The target was a DUF995 domain-containing protein from Hyphomicrobiales, and the sequence used may represent a single domain of it. The binder was an antibody Fv, with residues numbered sequentially along each of its heavy and light chains.

Target sequence: MKFRLSVTALFFTCVPLSTTLSATLPEGATELSSQEVRSMYEGKSSDWKSVRIFFASDGSAKMVRKDKKAYGEGNWKVSGNKMCLTIETVQVASGKKQKVDDCYTWHKSGEKYFMRWSGDEAKADAYRDNEPSRLSKGDRVSKEFAGLKK

Starting binder: VH: QVQLVQSGGEVKKPGASVKVSCKASGYTFTNSYVSWVRQAPGQGLEWMGWIIPATGKTKYAQKVQGRVSMTIDTHTSTANMELRSLRSDDTAVYYCAKTYYSSKGSGGDQEMAVWGQGTTVTVSS VL: DVVMTQSPLSLPVTLGQPASISCRSSQSLDFFEMKAMLSWFQQRPGQSPRRLIYKASNRDSGVPDRFSGSGSGTDFTLKISRVEAEDVGVYYCMQYRKTPYTFGGGTKVEIK

Folding the sequences together gives this model.
């Protein structure tokens, strides 16, 4: 279902429940500027479901998996309303390497922000509207990254 | 019942253009995108691009960039692909394929779940 | 572009025996929080492709349970636990992680 839905008697309201991670851009949404996108990430750590990523001011990035089975490092950069992330990941147990090269496109409408992963660019309803809440100031990654790398 | 029905086969000369249509039924046309894939005789599958019916936005494979135009007619629920400046190596069966996606629930991402029957385009002098 | 490499190119099998098809991508098909963006298709002689598997391991509706997909990252496998006569055809993997979407070169399954 388009997000877990725990409301029973009002299933046919035309408005998605606020907990959905999938959204269509509202009419009149505008692109963020490059500076706005940079401010979204710079000096912050993400707290995604399976990984944490630190976005350093010098354009470097470090990643750890929450299950401690992989770490990674690379770069992030902003172009237009996009943040693009290039990371080489390493599996701790095997040393197997993988490359990740993705962009995230940002729009805003009022006080709400909408982000879409580059792999979903063809999907009108694949915007996420809660991504700013997953970013917080500070480096919550580099210490664990150094430990996993060793 | 989701269906994609394509226009009939065509024979063209080098330098000409061809337009292949793909009529959709049995789903909300604007809530998905349509991909175009071709297959030269005896060869594998090659993705050509997609179009989003709701916005008309397109993405083309580099090999056909500049020669292909994909368009939408929302009144007839029809996707069209035009390939210009045809060459003999454009001889292929051309398929449309629709995606259905949901980022929620058990429906999951269903890229290229439904395919048209194919349209044979033969380019010969 | 993400290059998809299938092996073998030709796979003669005995009826009732298992078959296994390998697909390797030049880049990871995983996304940090999502399953691999990889599908498997079957093309029987003279027919349009039919999707069997999406997200590497999810069987499409109506696909027999003798078909299974597995793998992650860059390495993926389609297995047929007991090959039947109707399984003859060409099998393709396809990545849909990044445009252009790209297919493997195909594996022709035939009964020997």
């Amino acid at each position: 279902m388009k997000f877990r839905l725990s409301v029973t008697a009002l299933f046919f309201t035309c408005v998605p429940l606020s907990t959905t991670l999938s959204a269509t851009l509202p009419e009149g949404a505008t692109e963020l500027s490059s500076q706005e996108v940079r401010s979204m990430y710079e000096g912050k750590s993400s707290d995604w479901k399976s990984v944490r990523i630190f976005f350093a001011s010098d354009g470097s990035a470090k990643m750890v998996r929450k299950d401690k089975k992989a770490y990674g490092e690379g770069n992030w950069k902003v172009s237009g309303n996009k943040m693009c992330l290039t990371i080489e990941t390493v599996q701790v147990a095997s040393g197997k390497k993988q490359k990740v090269d993705d962009c995230y496109t940002w729009h805003k409408s009022g006080e709400k922000y909408f982000m879409r992963w580059s792999g979903d660019e063809a999907k009108a309803d694949a915007y996420r509207d809660n991504e700013p809440s997953r970013l917080s100031k500070g480096d919550r990654v580099s210490k664990e990254f150094a430990g996993l790398k060793k | 019942q989701v269906q994609l029905v394509q226009s009939g086969g065509e024979v063209k000369k080098p330098g000409a253009s061809v337009k292949v249509s793909c009529k959709a039924s049995g789903y909300t046309f604007t809530n998905s995108y349509v991909s175009w894939v071709r297959q030269a005789p005896g060869q594998g599958l090659e993705w050509m691009g997609w179009i989003i019916p709701a916005t008309g936005k397109t993405k083309y494979a580099q090999k056909v960039q500049g020669r292909v135009s994909m368009t939408i007619d929302t009144h007839t629920s029809t996707a069209n692909m035009e390939l210009r400046s045809l060459r003999s190596d454009d001889t292929a069966v051309y398929y449309c394929a629709k995606t259905y996606y949901s980022s929620k629930g058990s429906g999951g991402d269903q890229e290229m779940a439904v395919w048209g029957q194919g349209t044979t385009v033969t380019v010969s002098s | 572009d993400v290059v998809m490499t299938q092996s073998p190119l030709s796979l003669p099998v005995t009826l009732g025996q298992p078959a296994s098809i390998s697909c390797r991508s030049s880049q990871s098909l995983d996304f940090f929080e999502m399953k691999a963006m990889l599908s498997w298709f079957q093309q029987r002689p003279g027919q349009s492709p039919r999707r069997l598997i999406y997200k590497a391991s999810n069987r499409d509706s109506g696909v027999p349970d003798r078909f299974s997909g597995s793998g992650s990252g860059t390495d993926f496998t389609l297995k047929i636990s007991r090959v039947e006569a109707e399984d003859v055809g060409v099998y393709y993997c396809m990545q849909y992680r990044k445009t252009p979407y790209t297919f493997g070169g195909g594996t022709k399954v035939e009964i020997k």

The site on the target combined strands, bearing residues such as M63, R65, I87, V100, D102 and W117, with loops that included W48 and the stretch from D120 to R128. No binder was made or assayed, so all structures and binding effects described here were computed. Each design was compared with the parent sequence, the best obtained up to that point.

## Design 1: heavy K104D and light R97V

The first design combined heavy K104D in CDR-H3 with light R97V in CDR-L3. The starting binder could not be placed reliably on the target, so neither original residue had known partners. The variant was predicted to bind less well and was set aside. Its placement was also uncertain, leaving no contacts to explain the result or to distinguish the two losses of positive charge.

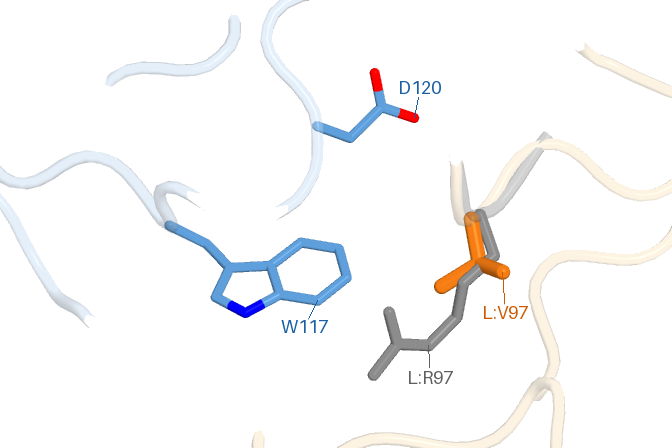
Light R97V is shown near target W117 and D120, with the old binder overlaid on the new pose, the old side chain in gray, the new in orange and target residues in blue. Only one of the repeated predictions is pictured each time, with dashes for its possible hydrogen bonds; the text goes by what most predictions agree on, which may be fewer bonds.

## Design 2: heavy S102D

Heavy S102D put a negative charge in place of a small CDR-H3 hydroxyl whose contacts were likewise unknown. The replacement yielded a weaker predicted binder, and the starting sequence remained the parent. The model again failed to settle on a binding mode and offered no structural explanation.

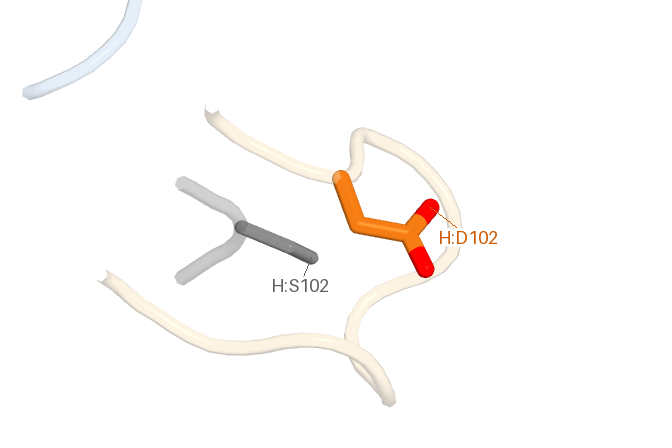
Heavy S102D is shown with the old binder overlaid on the new pose and no target residue near enough to draw.

## Design 3: light F31S

Light F31S exchanged a bulky CDR-L1 aromatic residue, also without assignable contacts, for a small polar one. The modeled complex suggested tighter binding, and this became the parent sequence. The binder now took a defined position, with light S31 against target W117. The phenyl ring may have prevented the loop from approaching that tryptophan.

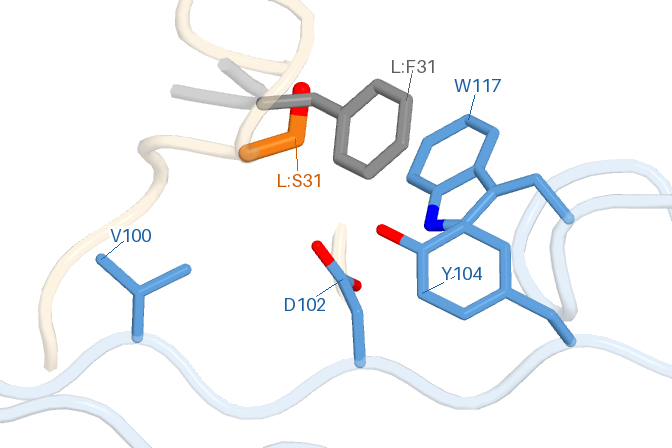
Light F31S is shown with target V100, D102, Y104 and W117.

## Design 4: light M34L and R97L

Light M34L in CDR-L1 was paired with light R97L. M34 had rested against target R65, while R97 had formed a salt bridge with target D102 and a hydrogen bond to the D101 backbone. The pair appeared highly detrimental to predicted binding and was discarded. The complex lost its defined arrangement. Leucine can supply neither of the arginine's polar interactions, which made R97L a plausible cause, although the two replacements were not separated.

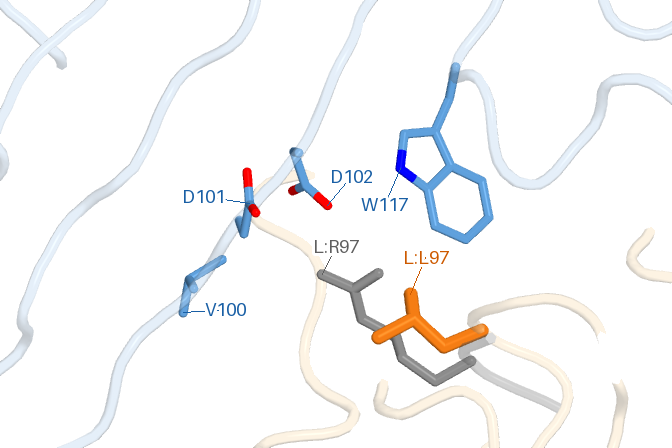
Light R97L is shown with target V100, D101, D102 and W117.

## Design 5: heavy I52V

Heavy I52V removed one carbon from a CDR-H2 side chain that lay against target A122. This moved predicted binding in neither direction to any real degree, and the parent was kept. Valine still reached A122, suggesting that the extra carbon added little to this small nonpolar contact.

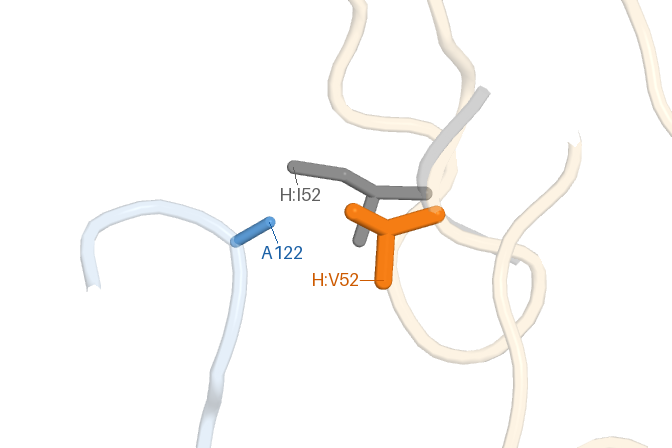
Heavy I52V is shown with target A122.

## Design 6: heavy Q110D

Heavy Q110D introduced an acid in CDR-H3, where the glutamine had only grazed target K123. The variant was expected to bind about as well as the parent and was not adopted. D110 formed a salt bridge with K123, and heavy Y100 also met that lysine, but light S28 lost its hydrogen bond to target Q98. These changes may have offset one another, and exposed ion pairs often add little because both partners must shed water.

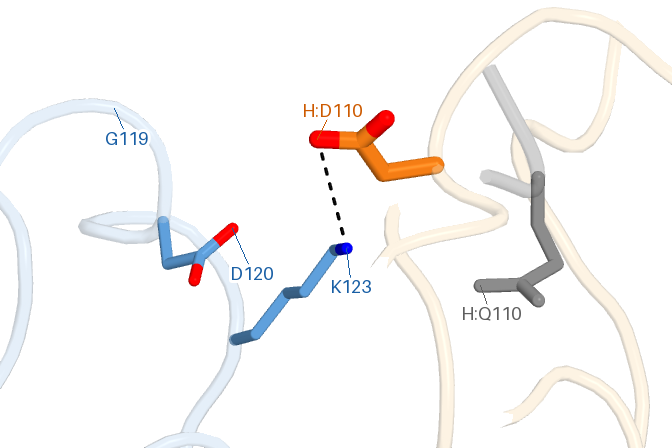
Heavy Q110D is shown with target G119, D120 and K123.

## Design 7: light F32I

Light F32I altered a CDR-L1 residue whose ring had touched target W48, M63, L85, I87, V100 and D102. It yielded a tighter predicted binder, which became the parent. Isoleucine retained M63, I87, V100 and D102, and its backbone formed a hydrogen bond to D102, while neighboring light E33 came to lie against W48. The smaller branched side chain probably suited this largely hydrophobic patch while letting the backbone approach the strand.

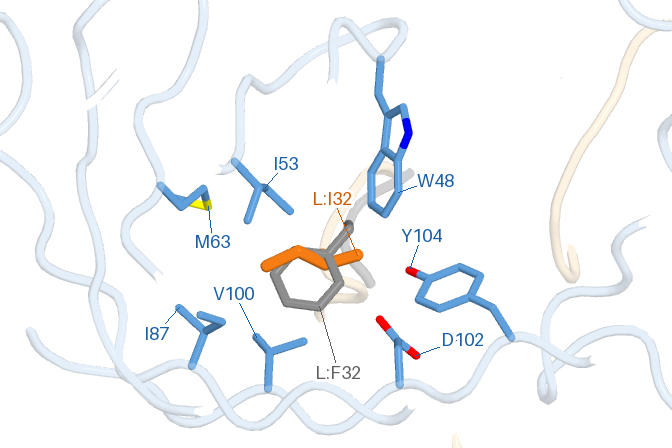
Light F32I is shown with target W48, I53, M63, I87, V100, D102 and Y104.

## Design 8: light M34F and T99S

Light M34F was combined with light T99S in CDR-L3. In the current parent, M34 only brushed target W117, and T99 had no persistent partner. Modeling suggested that the pair strengthened binding, and both were carried forward. F34 sat against W117, whereas S99 remained unengaged. Light I32 exchanged target M63 for L85, and light E33 lost a hydrogen bond to the target K49 backbone. Contact between the aromatic rings was the likelier source of the gain, though neither replacement was tried alone.

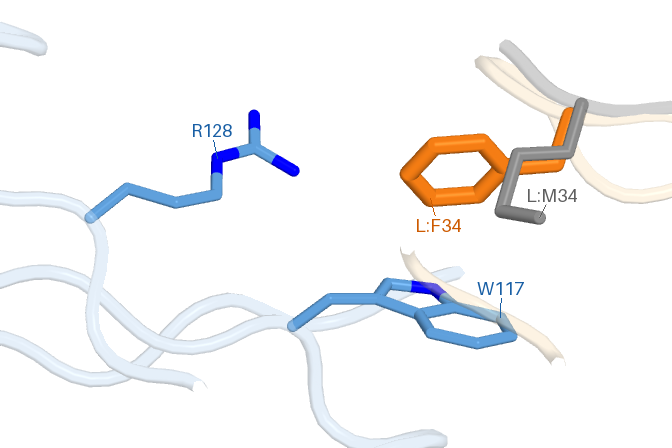
Light M34F is shown with target W117 and R128.

## Design 9: light K98H

Light K98H replaced a CDR-L3 lysine that had no stable contact with the target in the parent. It appeared inconsequential for predicted binding and was not retained. Histidine found no lasting partner either, consistent with a position that contributed little at this stage.

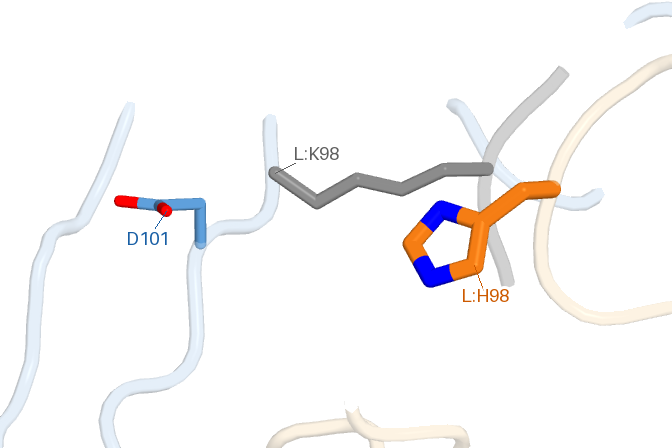
Light K98H is shown with target D101.

## Design 10: heavy G108S, light S31F and I32F

Heavy G108S in CDR-H3 accompanied light S31F and I32F, which restored the original phenylalanines. G108 had been in marginal contact with target D120, and S31 had adjoined W117. I32 had touched target L85, I87, V100 and D102, with a backbone hydrogen bond to D102. Together the replacements pushed predicted binding sharply downward, and the parent stood. No dependable placement remained. Crowding by the two rings would agree with designs 3 and 7, but the loss of a flexible glycine could also have contributed.

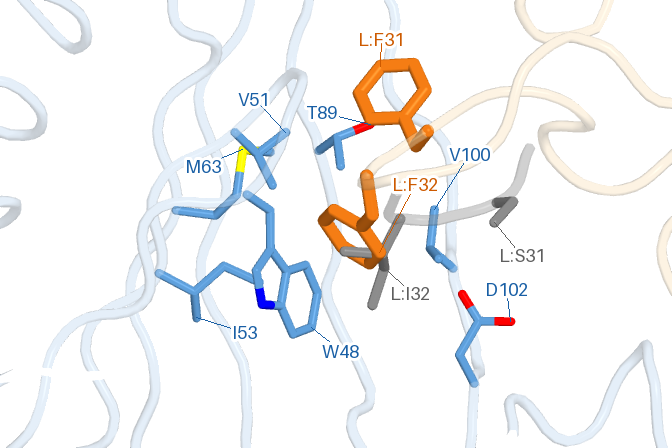
Light I32F and S31F are shown with target W48, V51, I53, M63, T89, V100 and D102.

## Design 11: heavy I52L

Heavy I52L changed the branching of the side chain that rested on target A122. The variant was predicted to bind much as the parent did and was not taken further. Leucine made only glancing contact with A122, while light I32 gained contact with target W48. Taken with design 5, this suggested that position 52 tolerated several aliphatic shapes.

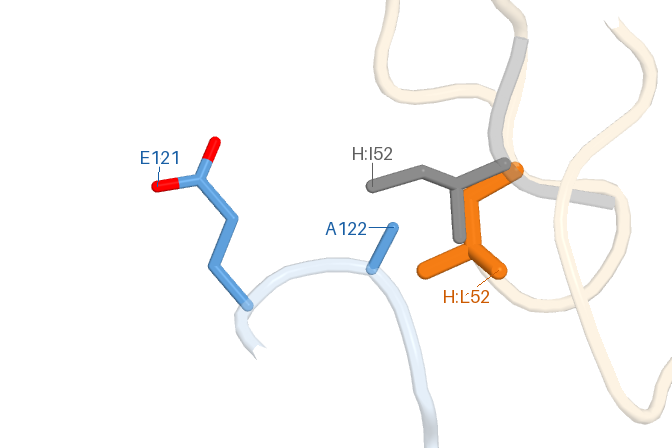
Heavy I52L is shown with target E121 and A122.

## Design 12: heavy N31R and I52V, light M37F

This design combined heavy N31R in CDR-H1, heavy I52V and light M37F in CDR-L1. N31 had skimmed target A122, A124 and D125, I52 had lain against A122, and M37 against W117. The combination yielded stronger predicted binding and became the parent. R31 had no steady partner, V52 kept A122, and F37 kept W117. Since I52V had been neutral in an earlier parent, another ring beside the tryptophan or a distant attraction between arginine and the acidic loop seemed likelier explanations, but neither was isolated.

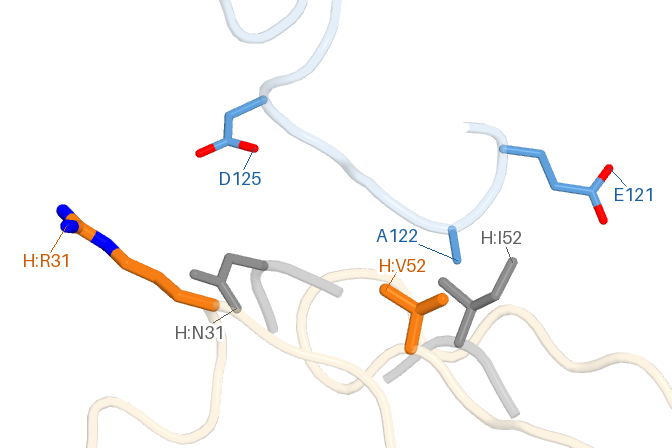
Heavy I52V and N31R are shown with target E121, A122 and D125.

## Design 13: heavy S106D

Heavy S106D replaced a CDR-H3 serine that had hydrogen bonded to target D120 and R128 and lain against the arginine. The model suggested looser binding, and the replacement was rejected. D106 held no stable contact, and the binder shifted. Heavy V52 left target A122, and the hydrogen bonds from the heavy G107 backbone to D120 and from light E33 to Y104 disappeared, although heavy K104 gained a backbone hydrogen bond to target R134. Repulsion from D120 may have displaced the aspartate.

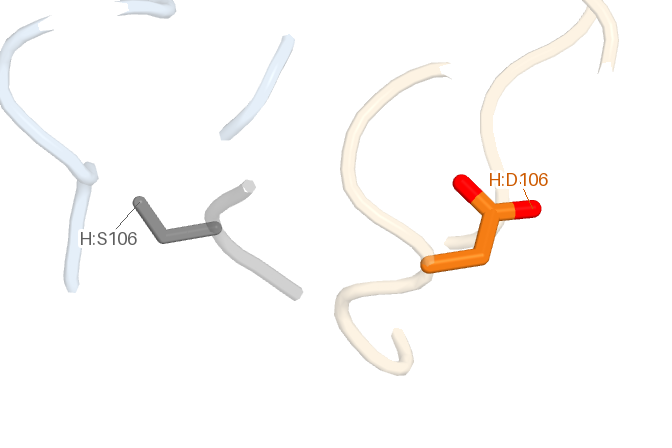
Heavy S106D is shown with the old binder overlaid on the new pose and no target residue near enough to draw.

## Design 14: heavy S106D and A113D

Here heavy S106D, again removing the serine that engaged target D120 and R128, was joined by heavy A113D, at a CDR-H3 position without a regular partner. The pair appeared roughly neutral for predicted binding, and the parent was retained. Neither aspartate engaged the target steadily. The same heavy G107 and light E33 hydrogen bonds were lost, while light I32 gained target W48. The contacts did not explain how A113D might compensate, so the penalty for S106D seemed to depend on context.

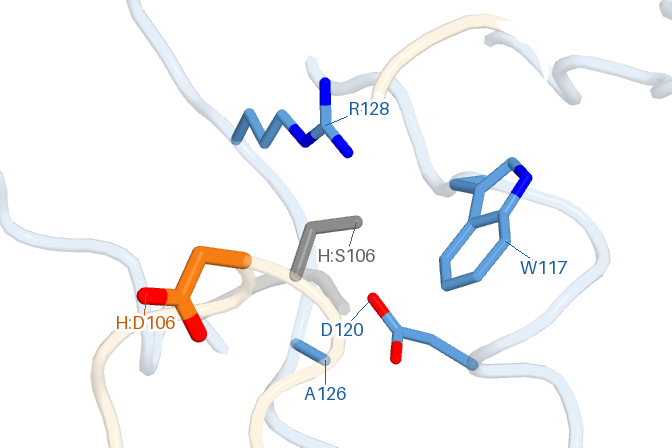
Heavy S106D is shown with target W117, D120, A126 and R128.

## The resulting interface

Design 12 was the best overall, carrying heavy N31R and I52V with light F31S, F32I, M34F, T99S and M37F. It was predicted to bind far better than the starting sequence, although confidence in its interface was only moderate.

Final binder: VH: QVQLVQSGGEVKKPGASVKVSCKASGYTFTRSYVSWVRQAPGQGLEWMGWIVPATGKTKYAQKVQGRVSMTIDTHTSTANMELRSLRSDDTAVYYCAKTYYSSKGSGGDQEMAVWGQGTTVTVSS VL: DVVMTQSPLSLPVTLGQPASISCRSSQSLDSIEFKAFLSWFQQRPGQSPRRLIYKASNRDSGVPDRFSGSGSGTDFTLKISRVEAEDVGVYYCMQYRKSPYTFGGGTKVEIK

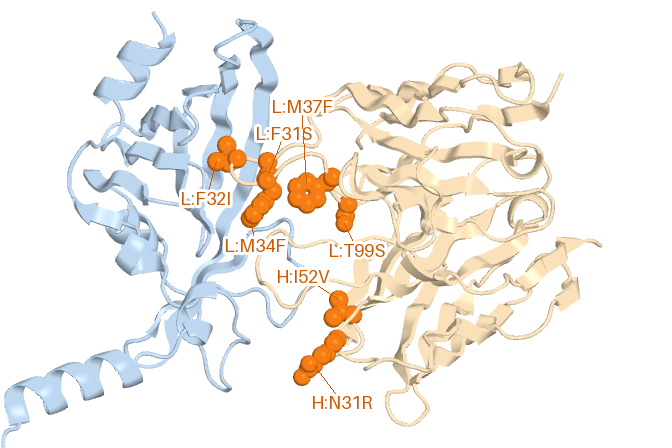
The final complex is shown with the target in pale blue, the binder in pale orange and side chains that differ from the start as orange spheres.

The predictions chiefly favored a well-fitted CDR-L1. Target W117 was best met by a small residue at light 31 and, less certainly, aromatic rings at light 34 and 37. The patch around target I87 and V100 preferred a branched aliphatic residue at light 32, with its backbone bonded to D102. Charged partners surrounded this core: light R97 with target D102, light E33 with R128, light D75 with K96, heavy K59 with E121 and, in the final model, light K98 with D101. On the heavy chain, Y33, W50 and an aliphatic residue at 52 covered target A122, while S106 and the G107 backbone engaged D120.

The predictions argued against phenylalanine at light 31 or 32 and, more tentatively, against a hydrophobic residue at light 97 or an acid at heavy 106. Like charges remained between heavy K57 and target R116 and between light K35 and target R65, but the value of removing them was not examined.